Side-chain replacements in a minibinder against translation initiation factor IF-2

The binder covers a surface of β-strands and an adjoining loop on translation initiation factor IF-2 from Alphaproteobacteria. Charged side chains surround a few nonpolar ones on this surface, and the binder, 64 residues long, meets it with two helices. All structures and effects on binding described here are computed, and none is measured.

Target sequence: MIYDLLDEIRAAMAGQLGPEYFETVVGRAEVREVFSAGKHGKAAGLLVTEGYIKKDLRARLTRDDVIIYNGKIASLRRFKDDVAEVRAGLECGVTFEGSTDIKAGDFLETFEVEERARTL

Starting binder sequence: SLREELLRFLARQARKISRAIRRLRRVMREGGENGEERARALIREIGTLPFFAAAAIDWYEDSQ

Predicted structure:
């Protein structure tokens, strides 16, 4: 039947496009201070304003509504402790993978990426 | 040096705290519309600055 063939064609086309990626924002923070992290460059002193920050999440920094960094959080600390998660209302220090120019007043969003099969 | 960078950062935090305290004293004295809200924001600012100073010290010590 022609409908079976059309479905087979759609499935083949979806497979050729590869998976779709969806971002879900799980946290927001303000960069309040910037200070040295030694040989690892600079640390961002954050105040978490919404949701949570976790180590190894994807993060982006924006300045004046422009994305200036998109990458991963490398370390997450409260005081002298490495921690797994910091929720809204709390302060933390983070470093980012790679190099970035961090300034007080920058905004951070953390997000998760979900891979889904495409549909046409 | 890293030590000089830390000391400069701590000096900046101290000046920010002093400025925020002066601003808070003025808000508490004058009052006015939204005075309570402004005072709470300044108290939060004052509270967060020592946290970041401590974090900077901790990272400096780990780098030694």
């Amino acid at each position: 039947m022609i409908y079976d063939l059309l479905d087979e064609i759609r499935a083949a086309m979806a497979g050729q496009l590869g998976p779709e990626y969806f971002e879900t924002v799980v946290g927001r923070a303000e960069v309040r201070e910037v200070f040295s992290a030694g040989k690892h460059g600079k640390a961002a002193g954050l105040l978490v304003t919404e949701g949570y920050i976790k180590k190894d999440l994807r993060a982006r920094l924006t300045r004046d509504d422009v994305i200036i960094y998109n990458g991963k959080i490398a370390s997450l600390r409260r005081f002298k402790d490495d921690v797994a998660e910091v929720r809204a209302g709390l302060e933390c220090g983070v470093t980012f993978e790679g190099s970035t120019d961090i300034k007080a007043g920058d905004f951070l969003e953390t997000f998760e990426v979900e891979e889904r099969a495409r549909t046409l | 040096s890293l030590r000089e960078e830390l000391l400069r950062f701590l000096a900046r935090q101290a000046r920010k705290i002093s400025r925020a305290i002066r601003r808070l004293r003025r808000v508490m004295r004058e009052g006015g519309e939204n005075g309570e809200e402004r005072a709470r924001a300044l108290i939060r600012e004052i509270g967060t600055l020592p946290f970041f100073a401590a974090a900077a010290i901790d990272w400096y010590e780990d780098s030694q």

In the starting complex, the binder's first helix places F9, Q13 and K16 near the target strand bearing E33 and F35. Its second helix presents F51, F52, A55, A56, D58, W59 and D62 to that strand, its neighbours and the target loop from R78 to K80. Each trial is made on, and compared with, the best design so far, called the template.

(1) With R12L and F52K, the binder is predicted to hold the target far less firmly, and no reliable bound arrangement emerges. In the template, R12 of the first helix only grazes target V34, whereas F52 of the second lies against target R32, E33, F35, G45, L46 and E91. Exchanging this central ring for a flexible, charged chain is the likelier cause, although the two replacements are not separated.

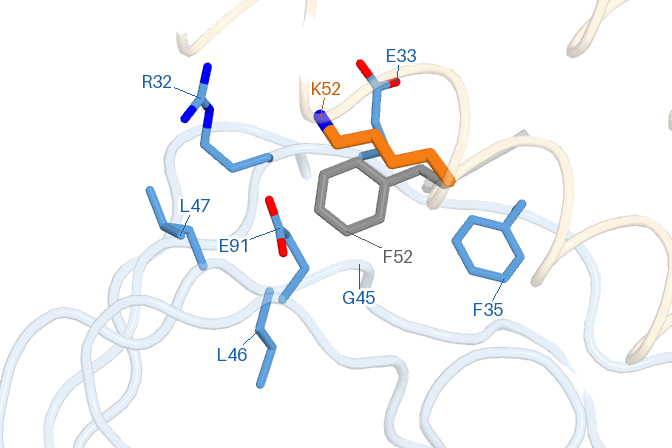
F52K overlaid on the template's pose near target E33, F35, G45 and E91, with the old side chain gray, the new one orange and target residues blue. Throughout, dashed lines are the polar contacts of just the one model drawn; the text counts only contacts that most of the models share.

(2) The Q13F variant probably binds less strongly, according to the prediction. Q13, in the first helix, hydrogen-bonds to target E33, while phenylalanine finds no lasting contact. Hydrogen bonds appear from binder E5 to target S36 and from binder T48 to target R32, but W59 loses touch with target G93. The rigid ring seems unable to settle against E33 as the more flexible glutamine does.

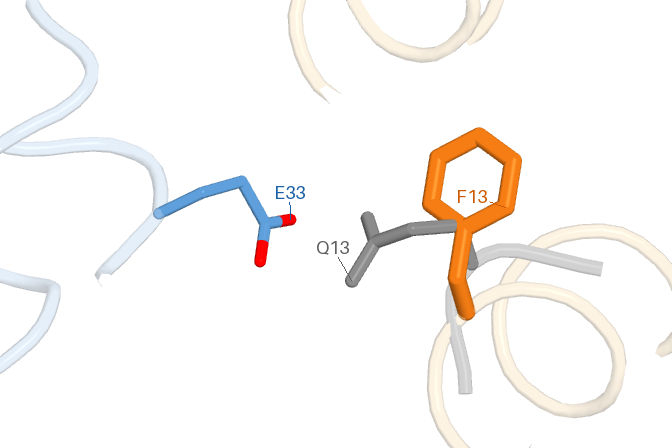
Q13F beside target E33.

(3) The mutant combining F52L and D58A looks like a large step backward in predicted binding. Its position on the target becomes uncertain, so no new contacts can be assigned. Leucine keeps position 52 nonpolar but lacks the broad face of the ring, and alanine removes the acidic chain that rests on target K80. Either loss could contribute.

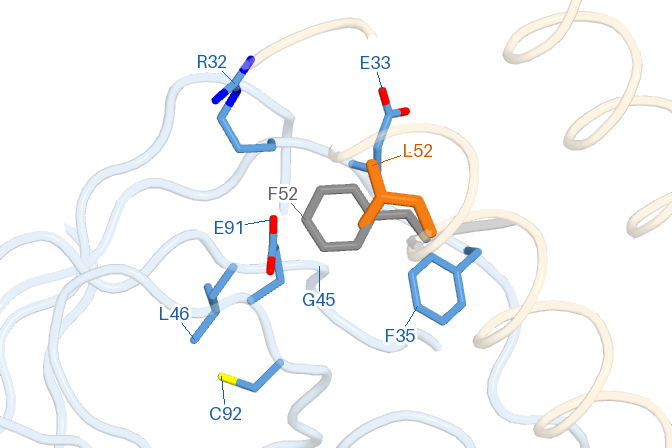
F52L superimposed on the template's pose, with target R32, E33, F35, G45 and E91.

(4) The predicted effect of Q13M on affinity is beneficial. The hydrogen bond to target E33 gives way to packing against the same residue. Methionine is unbranched and flexible, which plausibly lets it lie along the glutamate where phenylalanine could not, and an exposed hydrogen bond may be worth little when water competes for it. Q13M is carried into the template.

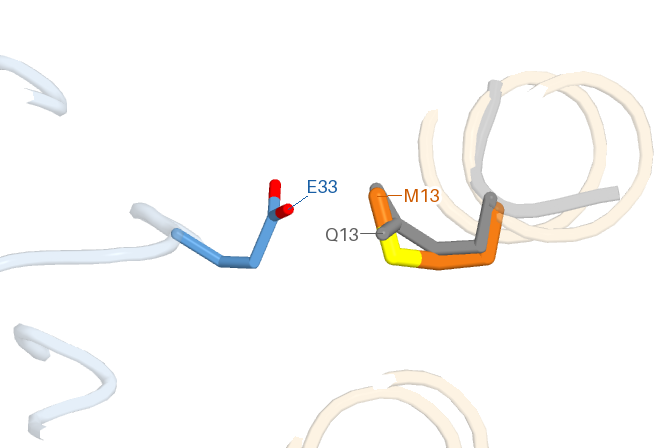
Q13M next to target E33.

(5) With F52R, the modelled binder holds the target much less firmly and has no dependable pose. Arginine might in principle pair with target E33 or E91, but it also brings positive charge near R32 and gives up the ring that covers F35, G45 and L46. This single replacement suggests that the site rewards nonpolar packing despite its acidic rim.

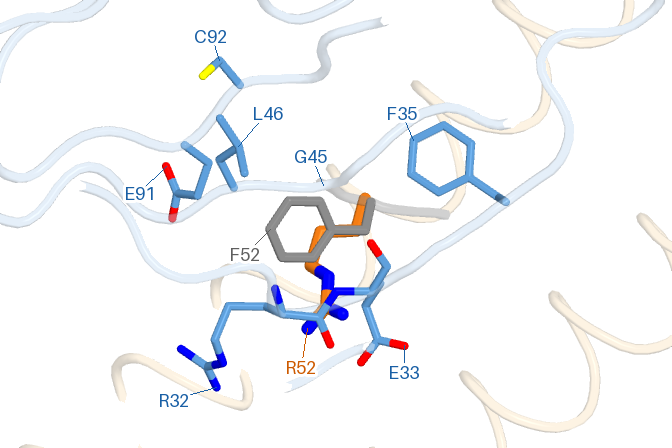
F52R laid over the template's pose among target R32, E33, F35, L46 and E91.

(6) The F51R variant is expected to bind far less strongly, and it cannot be placed on the target with confidence. F51, in the second helix, bridges target R78 and F79 in the loop and E91 and C92 in a strand. Arginine presumably fits this space poorly, losing the aromatic contact with F79 and bringing a like charge toward R78.

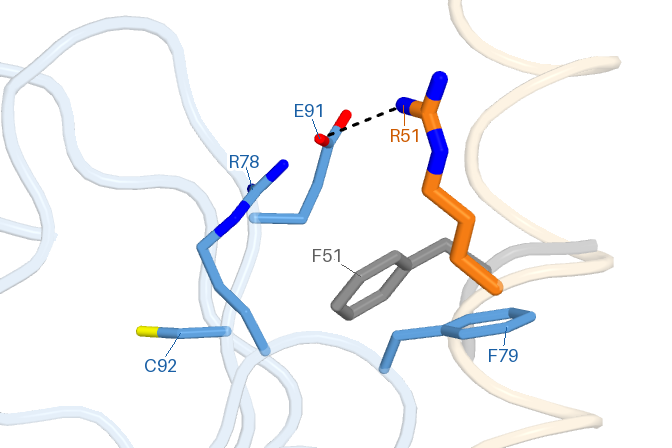
F51R with target R78, F79, E91 and C92.

(7) The I43A mutant looks essentially neutral for predicted binding. Position 43 lies in the binder's second helix, and neither isoleucine nor alanine makes a persistent contact with the target. The smaller side chain appears to be tolerated away from the interface, but it offers no gain and the template keeps I43.

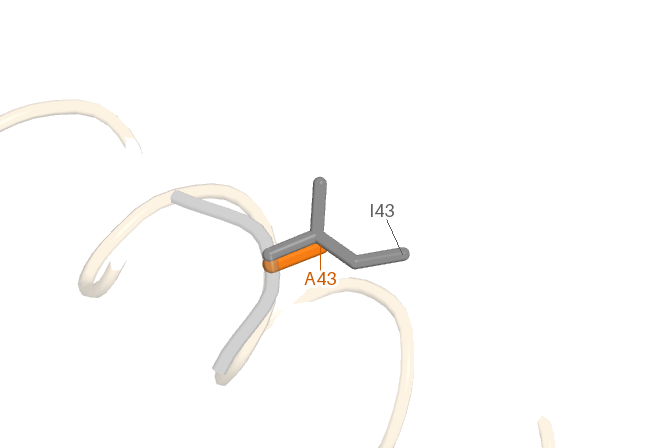
I43A, with no target residue near enough to be drawn.

(8) The computed effect of L49H on affinity is strongly detrimental, leaving no well-defined complex. L49, in the second helix, only brushes target E33, so its direct contacts do not explain the result. The leucine may support the binder's own packing, or the polar ring of histidine may be hard to accommodate at the edge of the interface.

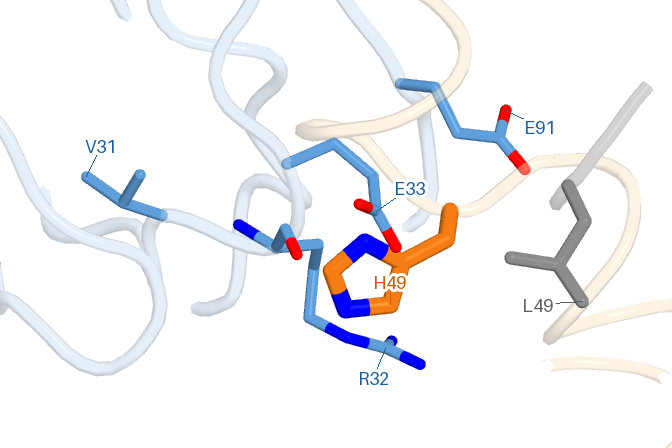
L49H overlaid on the template's pose near target V31, R32, E33 and E91.

(9) With P50A and W59M, the binder is predicted to hold the target much more firmly. Neither proline nor alanine at position 50 has a steady target contact. Further along the second helix, methionine keeps the packing of W59 on target F35, A37 and A43 but gives up R77 and T95, so added contact does not account for the gain. Alanine may steady the helix just before F51 and F52 by restoring the backbone NH that proline lacks, or methionine may fit more easily. The credit cannot be divided, and both replacements enter the template.

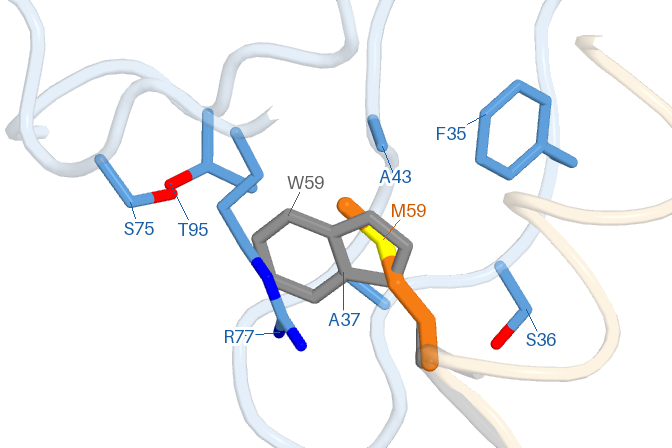
W59M with target F35, A37, A43, R77 and T95.

(10) The variant carrying E5L and K16Y probably binds far less strongly, as no reliable pose is predicted for it. In the template, both first-helix residues form salt bridges, E5 with target K42 and K16 with target E33. Leucine and tyrosine are uncharged and can sustain neither pairing. These bridges may help to position the helix, though their separate contributions are unknown.

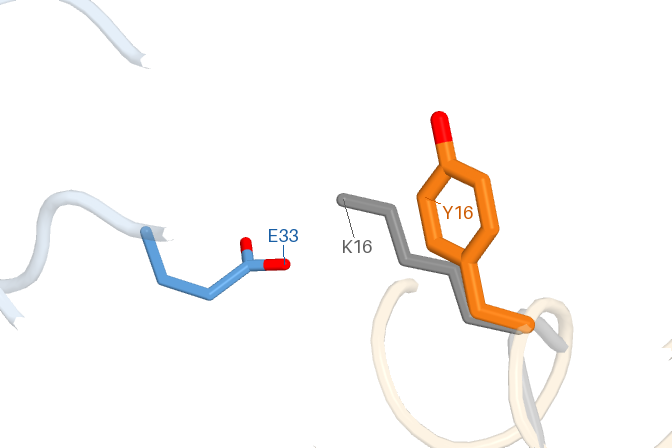
K16Y superimposed on the template's pose beside target E33.

(11) The F52L mutant, now without a second replacement, looks like a step backward in modelled affinity. Leucine still meets target E33 and G45 but loses R32, F35, L46 and E91. Nonpolar character alone thus seems insufficient, and the breadth of the ring appears to matter. The decline is milder than in trial 3, but the template has also changed, so the difference cannot be assigned to D58A.

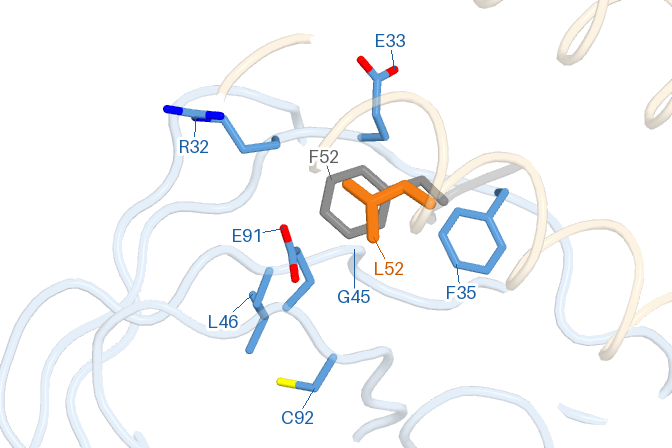
F52L among target R32, E33, F35, G45, L46 and E91.

(12) The expected effect of F51K with D58E on affinity is strongly detrimental. Lysine keeps contact with target F79 and forms a salt bridge with E91, but it no longer packs on R78 or C92, and its charge sits close to that of R78. The longer E58 touches target F79 as well as K80, and binder M59 reaches target R77. These additions do not compensate, and the parallel with F51R points to the loss of the ring as the likelier cause.

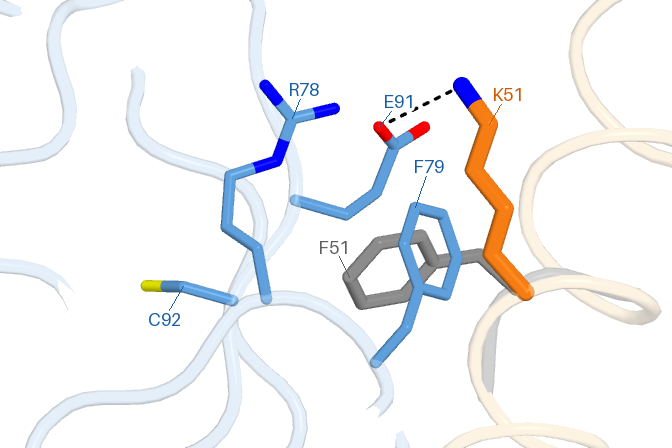
F51K with target R78, F79, E91 and C92.

(13) With M13A and R38E, the binder is computed to hold the target less firmly. Alanine is too short to keep the packing of M13 on target E33. Position 38, in the second helix, has no stable target contact with either charge. The lost packing is the more direct explanation and agrees with trial 4, although the charge reversal could affect the binder's own stability.

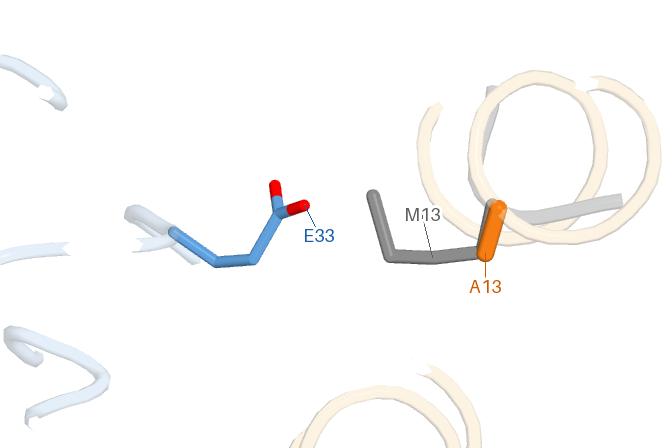
M13A beside target E33.

(14) The A56V variant is predicted to bind far less strongly, with no trustworthy placement on the target. A56 sits against target F35, one helical turn from F52. Valine adds two methyl groups close to the backbone, where there is probably little room, and its branched shape is also less suited to a helix.

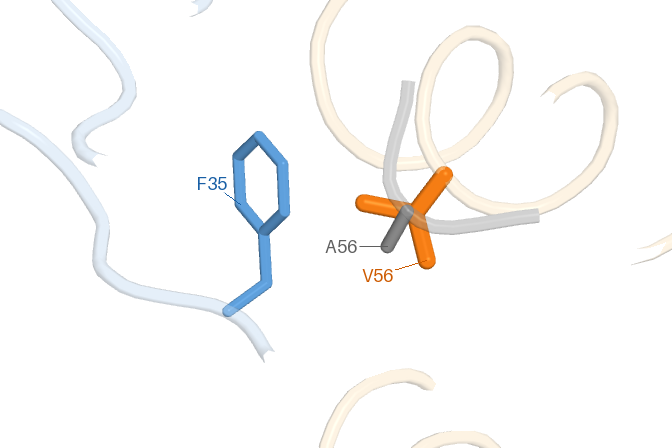
A56V next to target F35.

(15) The mutant with E5L and F52D looks like a major setback for predicted binding, and its pose is unresolved. E5L removes the salt bridge to target K42. F52D replaces the central ring with a short carboxylate between target E33 and E91, where repulsion is likely. The other results at position 52 suggest that F52D could suffice, but E5L is never tested alone.

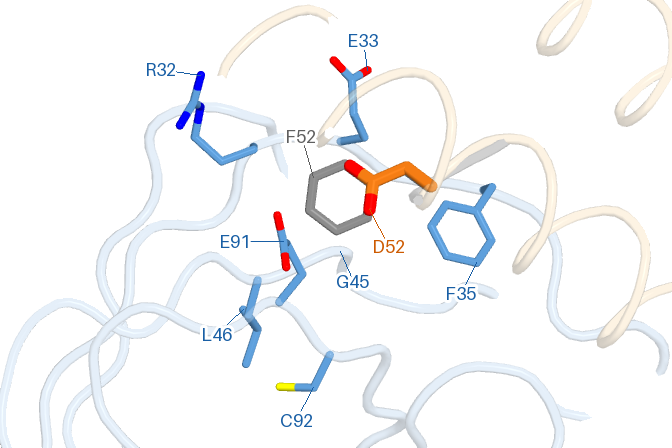
F52D laid over the template's pose near target E33, F35, G45 and E91.

(16) The modelled effect of F51I on affinity is strongly detrimental. Isoleucine retains only target E91, losing R78, F79 and C92. Binder M59 gains target R77 and G93, while F52 slips off target F35. Because no charge is introduced, the result suggests that position 51 needs the reach and flat shape of the ring, which may also keep its neighbour seated.

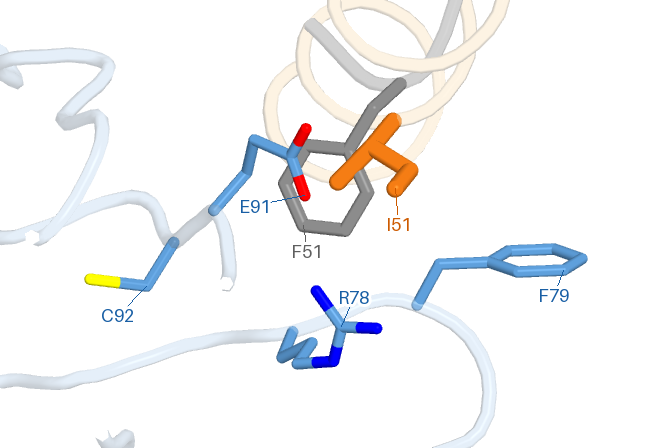
F51I with target R78, F79, E91 and C92.

(17) With D58L and M59W, the binder is predicted to hold the target about as firmly as before. L58 packs on target F79 in addition to K80. The restored tryptophan keeps target F35, A37 and A43, adds R77, G93 and T95, and hydrogen-bonds to the backbone of F79. Binder A54 also meets F79, but F52 loses target F35, which may offset these gains. Tryptophan is therefore acceptable in this setting, hinting that P50A contributes to the gain in trial 9, though D58L clouds the comparison. Neither replacement is retained.

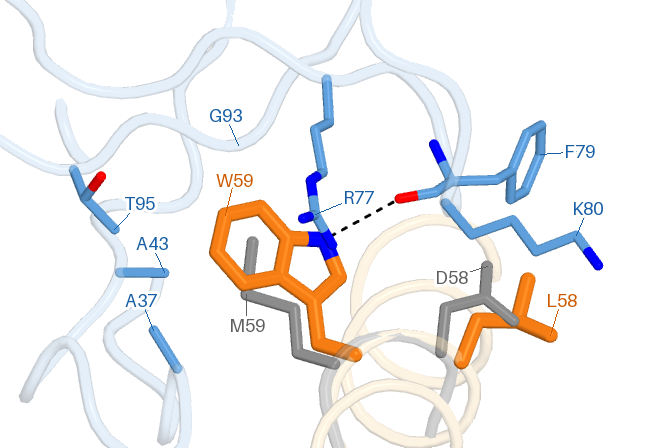
M59W and D58L with target A37, A43, R77, F79, K80 and T95.

The best design overall is the template from trial 9, which carries Q13M, P50A and W59M. Its interface is modelled with confidence, and it is predicted to bind far better than the starting design.

Final binder sequence: SLREELLRFLARMARKISRAIRRLRRVMREGGENGEERARALIREIGTLAFFAAAAIDMYEDSQ

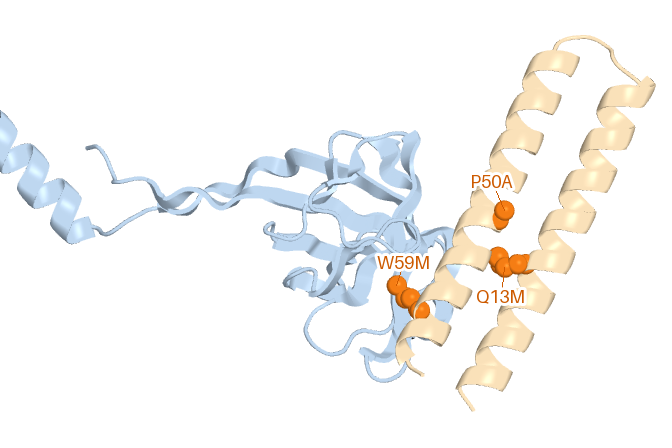
The whole final complex, with the target pale blue, the binder pale orange and the side chains that differ from the start shown as orange spheres.

The predictions favor an interface built on two phenylalanines. Binder F51 spans target R78, F79, E91 and C92, while F52 covers the strand surface around E33, F35 and G45. Charged side chains fare very poorly at both positions despite the nearby glutamates, and aliphatic ones cover too little. Against target F35, position 56 is best kept as small as alanine. Position 59 accepts methionine over F35, A37 and A43, or tryptophan when paired with L58.

Around this core, the predictions favor a long, flexible methionine at binder position 13 against target E33, leucine over histidine at 49 and, less certainly, alanine over proline at 50. The final model also has salt bridges from binder E5, K16, E61 and D62 to target K42, E33, K80 and R77, respectively, which seem worth preserving although none is tested singly. The replacements to avoid are those that remove either ring or crowd F35, even when they offer a new charge pair or extra contact elsewhere.